# Substitutions in a minibinder against a Rhizobiaceae response regulator

An aspartate stands out at the binding site on this Rhizobiaceae response regulator, placing a negative charge beside a largely nonpolar surface of leucines, valines and a loop proline. The effect of each sequence change on the 65-residue minibinder is inferred from modelled complexes, so structures and outcomes alike are computed, not measured.

Target sequence (possibly one domain of the protein): MYSRTVLVVDDEPLIRMLLMEALEDEGFHVLEASNVLEAVVVFGTHDIDALVTDVDMPGPLNGFDLVDLVAKQGRRIAIVVTSGRHLGGDRVLPSSSKFLPKPYLISEVVEALAEVVPIETSLAS

Starting binder: SPNYRRTRRWYMAAREHIEARQAARAAAGEGGEEVEELERLDDELLEVLYEVWMEAVREWERANQ

This is the structural model for those sequences.
């Protein structure tokens, strides 16, 4: 039995720390990245079950690029997208993704992930 | 399953995504200094991912002598 692994991608270290602590408290194994390049490296070197990503990140690729890349992998990777801006209404997210506008509660991220990534718990008698 | 297969897959996906975006810009007639800088950064990103893949291959080769 193993914990489900979540990758948290955000260029703000405090946000990553808060999400990591909350998700670990819920039984997830949490990995971090501060941009899309780091995220792709982590995807390439670890088995990831879910992604929580901000879309407004610096670099040649943004969070929407990352979401598209992850969705194309053909494996069931749950995606939670966070943004400080209102989506224009025309942006289509992959079917396995949820959108949480900022400001969001950390509990809303946990709830969104719980809907798509069941946490398995073993009880020893 | 060895890391090199997963890193290869992610490198290939990133390359395909970047190439599609560059082709879309070219088809739209976009160019100039800003586009050139974006394409340089794309190339640097792909170079990093390529080296991650190559290191995974080298690690596998060392382990399987």

On binder helix 1, H17 and R21 engage that aspartate, target D65, while W10 lies against a mostly hydrophobic patch. Helix 2 presents leucines and valines to target L37, V40, V41, P60 and L61. Each round is compared with the parent, the best design up to that point.

(1) A to G at position 13, with H to W at position 17, is predicted to be harmful. Binder H17 hydrogen-bonds to target D65, whereas W17 bonds to target D68, and binder R21 and L45 lose contacts with the target's P60 loop. Position 13 stays marginal to the interface. The bulky indole may shift the binder, or glycine may loosen its helix; the pair does not separate these effects.

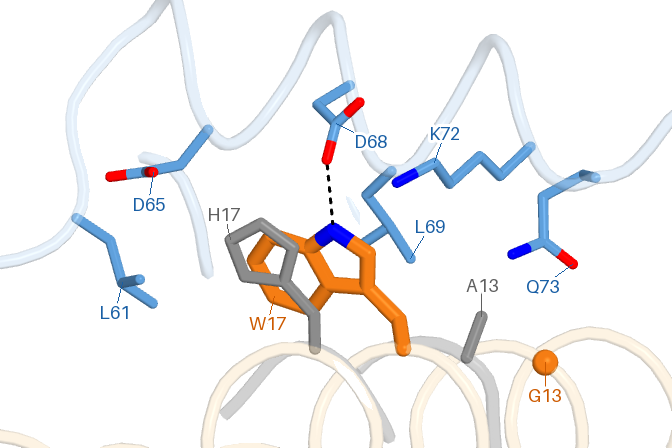
H to W at position 17 and A to G at position 13 near target D65, D68 and L69, with old side chains gray, new ones orange and target residues blue. In every panel, a dashed line is a polar contact in that particular model; the description keeps to bonds found in a majority of the models.

(2) With A to E at position 14, the design is expected to be a weaker binder. The alanine only grazes target L69, and the variant cannot be placed reliably. A carboxylate is probably costly to bury beside that leucine.

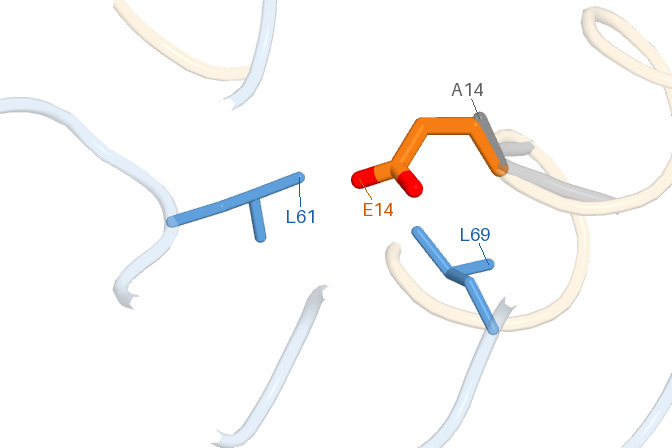
A to E at position 14, overlaid on the parent's pose, near target L61 and L69.

(3) V to F at position 52 is predicted to be harmful. Binder V52 rests against target V41, a match of two small nonpolar side chains. The ring may be too large here, though there is no dependable model of the complex to show it.

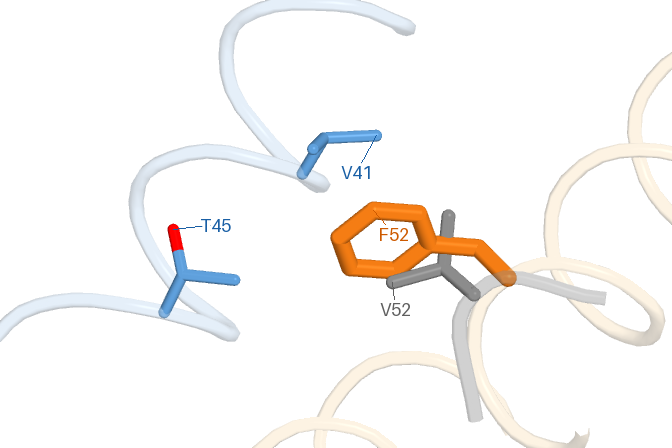
V to F at position 52 near target V41 and T45.

(4) Substituting H to L at position 17 is expected to give a weaker binder. The histidine lies against target D68 and L69 as well as bonding to D65. The variant's placement is uncertain, but a leucine side chain cannot supply that hydrogen bond, which is also lost with tryptophan.

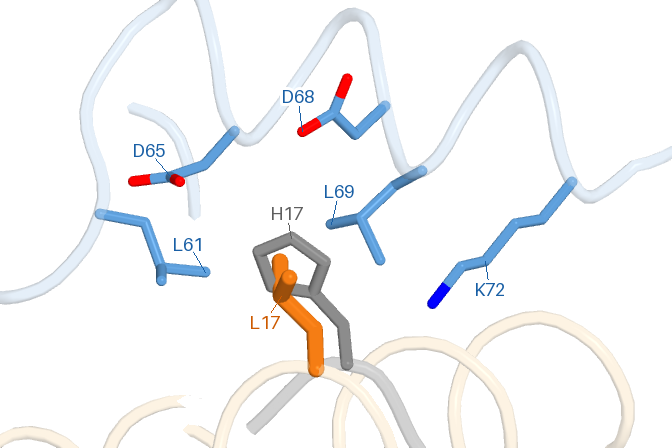
H to L at position 17 near target D65, D68 and L69.

(5) For W to Y at position 10, the prediction is a weaker binder. Binder W10 spans target V40, F43, G44, L69, V70 and Q73. The tyrosine variant has no well-defined binding mode, and its smaller ring plausibly covers this broad patch less fully.

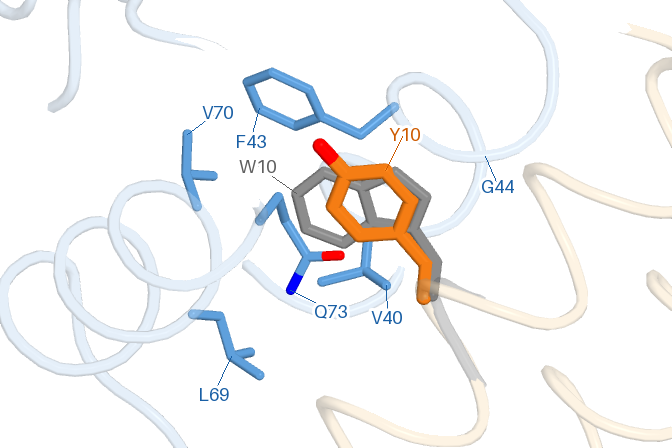
W to Y at position 10 among target V40, F43, G44, L69, V70 and Q73.

(6) V to M at position 52 is predicted to be harmful. The model leaves it unclear whether contact with target V41 survives. Taken with phenylalanine, the result suggests that this position prefers a compact side chain, even when the larger alternative is flexible.

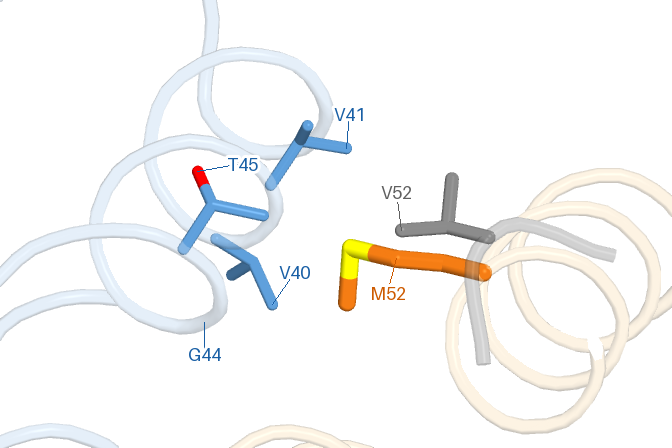
V to M at position 52 near target V40, V41, G44 and T45.

(7) D to I at position 42 is predicted to be harmless, but brings no clear gain and is not kept. Both side chains only brush target P60. Small rearrangements elsewhere may offset one another: binder I18 and L38 reach target L61 and P60, respectively, while binder L45 leaves target L61.

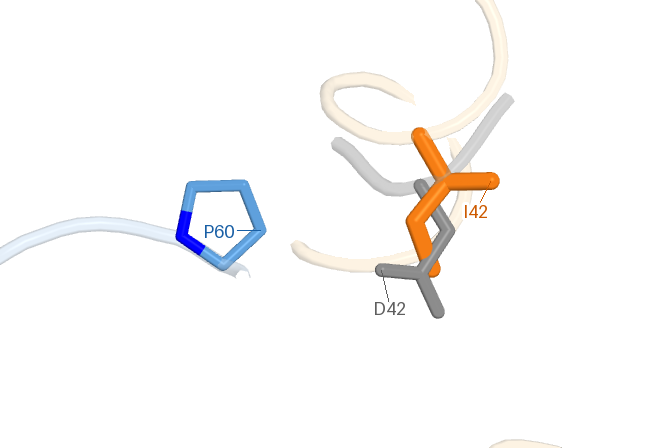
D to I at position 42 beside target P60.

(8) Combining H to I at position 17 with V to N at position 52 is expected to make a much weaker binder. No trustworthy complex emerges. Isoleucine cannot reproduce the hydrogen bond to target D65, and asparagine puts a polar amide where valine meets target V41, so either or both could be responsible.

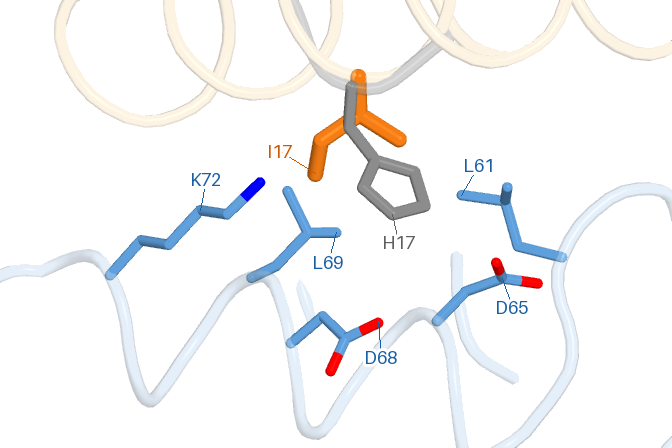
H to I at position 17, overlaid on the parent's pose, near target D65, D68 and L69.

(9) I to D at position 18 and L to V at position 49 are together predicted to be very harmful. In the parent, binder I18 skims target L61, and binder L49 covers target L37 and V40. The variant's contacts are unresolved, but a charge beside leucine and a shorter nonpolar reach are both plausible costs.

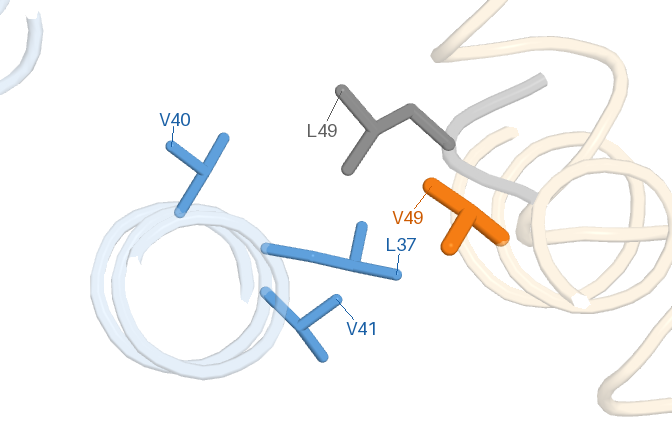
L to V at position 49, overlaid on the parent's pose, near target L37, V40 and V41.

(10) Pairing I to S at position 18 with V to P at position 48 is expected to weaken binding. Serine offers little nonpolar surface to target L61, and proline may distort helix 2 where valine meets target L37. Neither explanation can be checked, since the variant does not settle convincingly on the target.

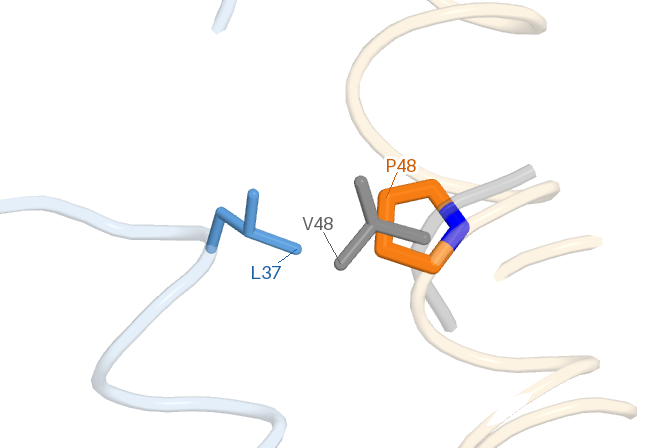
V to P at position 48 beside target L37.

(11) G to E at position 31, with L to E at position 41, leaves predicted binding about the same, and the starting design remains the parent. Binder position 31 lies in a loop and makes no lasting target contact. Binder E41 touches target P60 as the leucine does, perhaps through its methylene groups.

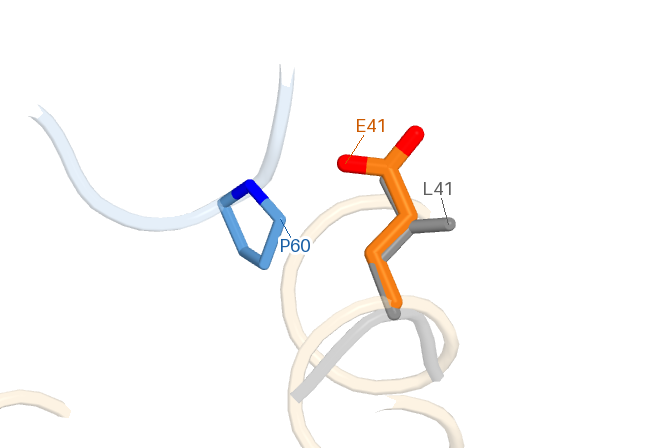
L to E at position 41 beside target P60.

(12) With R to Q at position 9 and L to F at position 45, the design is expected to be a much stronger binder, and it becomes the parent. Binder F45 keeps the leucine's contacts with target L37, P60 and L61 and adds target V36, while position 9 gives up a glancing contact with target Q73. Better filling of the nonpolar space between the target's helix and loop is a likely reason, although neither substitution is tested alone.

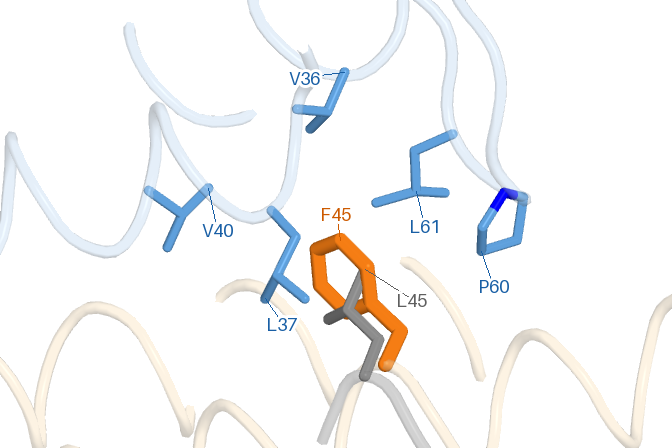
L to F at position 45 among target V36, L37, V40, P60 and L61.

(13) A to G at position 13, with F to W at position 45, is predicted to be very harmful. Binder W45 gains target V40 but loses target P60, and position 13 no longer grazes target Q73. The indole may fit the space poorly. However, the glycine is shared with round 1 and could destabilize helix 1 in both variants.

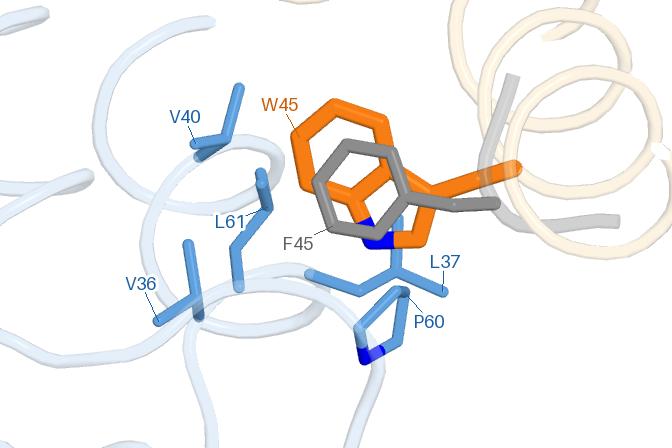
F to W at position 45 among target V36, L37, V40, P60 and L61.

(14) R to L at position 21 is expected to yield a weaker binder. The arginine forms a salt bridge with target D65 and a hydrogen bond to the backbone of target P60. Leucine makes neither and scarcely reaches target L61 and D65, which probably accounts for the loss.

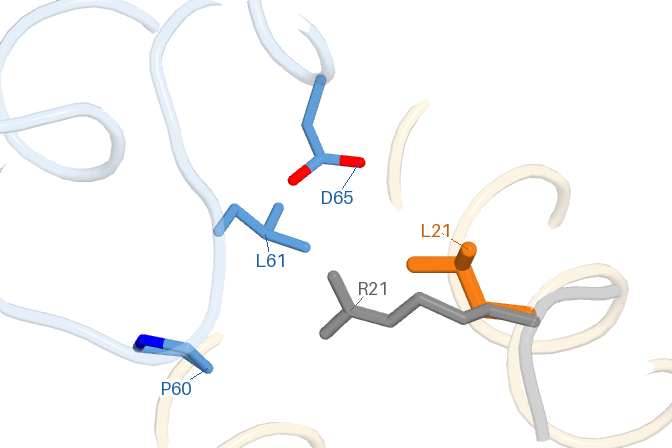
R to L at position 21 near target P60, L61 and D65.

(15) N to V at position 3 is predicted to be helpful and is carried forward. Both residues, near the start of helix 1, sit against target T45, so the contacts do not explain the gain. Valine may simply suit the threonine's methyl group better.

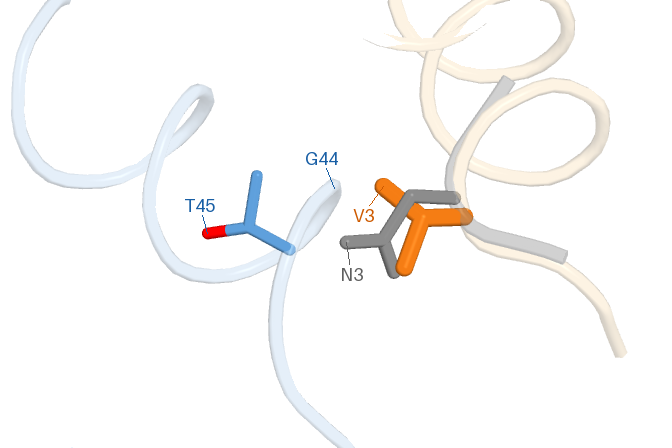
N to V at position 3 near target G44 and T45.

(16) D to E at position 42 gives what is expected to be a stronger binder, which becomes the parent. Longer by one methylene, the glutamate rests on target P60, which the aspartate hardly reaches. Binder L38 also gains contact with target P60, and binder R21 with target L61. Since the charge is unchanged and isoleucine makes little difference on an earlier parent, reach seems to be what matters.

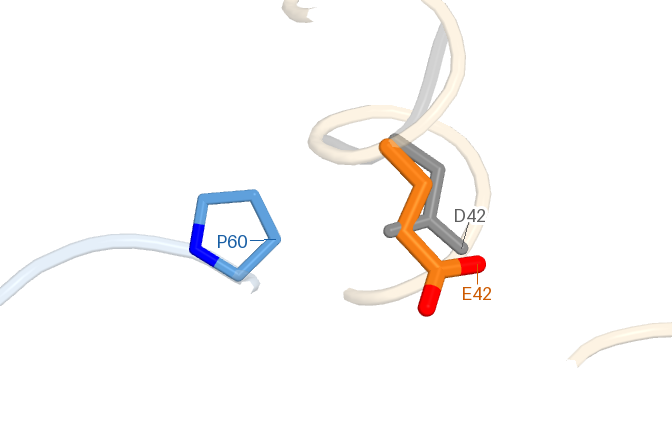
D to E at position 42 beside target P60.

(17) L to F at position 41 is predicted to be very harmful and is not kept. The ring retains target P60 and adds target L61, but binder E42 and F45 both lose that proline, and binder I18 loses that leucine. Phenylalanine appears to gain its contact by crowding its neighbors away from the target loop.

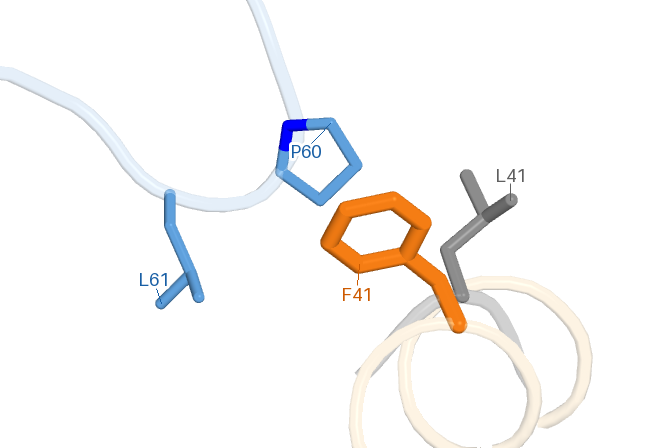
L to F at position 41 near target P60 and L61.

The best design overall is that of round 16, which is expected to be a much stronger binder than the start. It carries N to V at position 3, R to Q at position 9, D to E at position 42 and L to F at position 45.

Final binder: SPVYRRTRQWYMAAREHIEARQAARAAAGEGGEEVEELERLEDEFLEVLYEVWMEAVREWERANQ

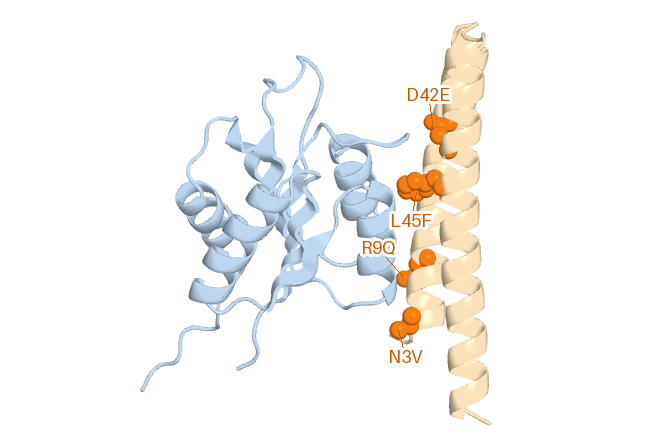
The final complex, with the target pale blue, the binder pale orange and side chains that differ from the start as orange spheres.

On binder helix 1, the predictions favor tryptophan at position 10 over the target patch around F43 and L69, histidine at 17 and arginine at 21 as polar partners for target D65, and valine at 3 beside target T45. On helix 2, they favor phenylalanine at 45, introduced together with glutamine at 9, between target V36 and the P60 loop, and glutamate at 42 to reach that proline. Modest aliphatic side chains at binder positions 48, 49 and 52 cover target L37, V40 and V41, though only 52 is varied alone. The predictions disfavor nonpolar replacements for the partners of target D65, a negative charge at binder position 14, and added bulk at 41 or 52. Paired substitutions also argue, less directly, against tryptophan at 45, polar residues at 18, and glycine or proline within the helices.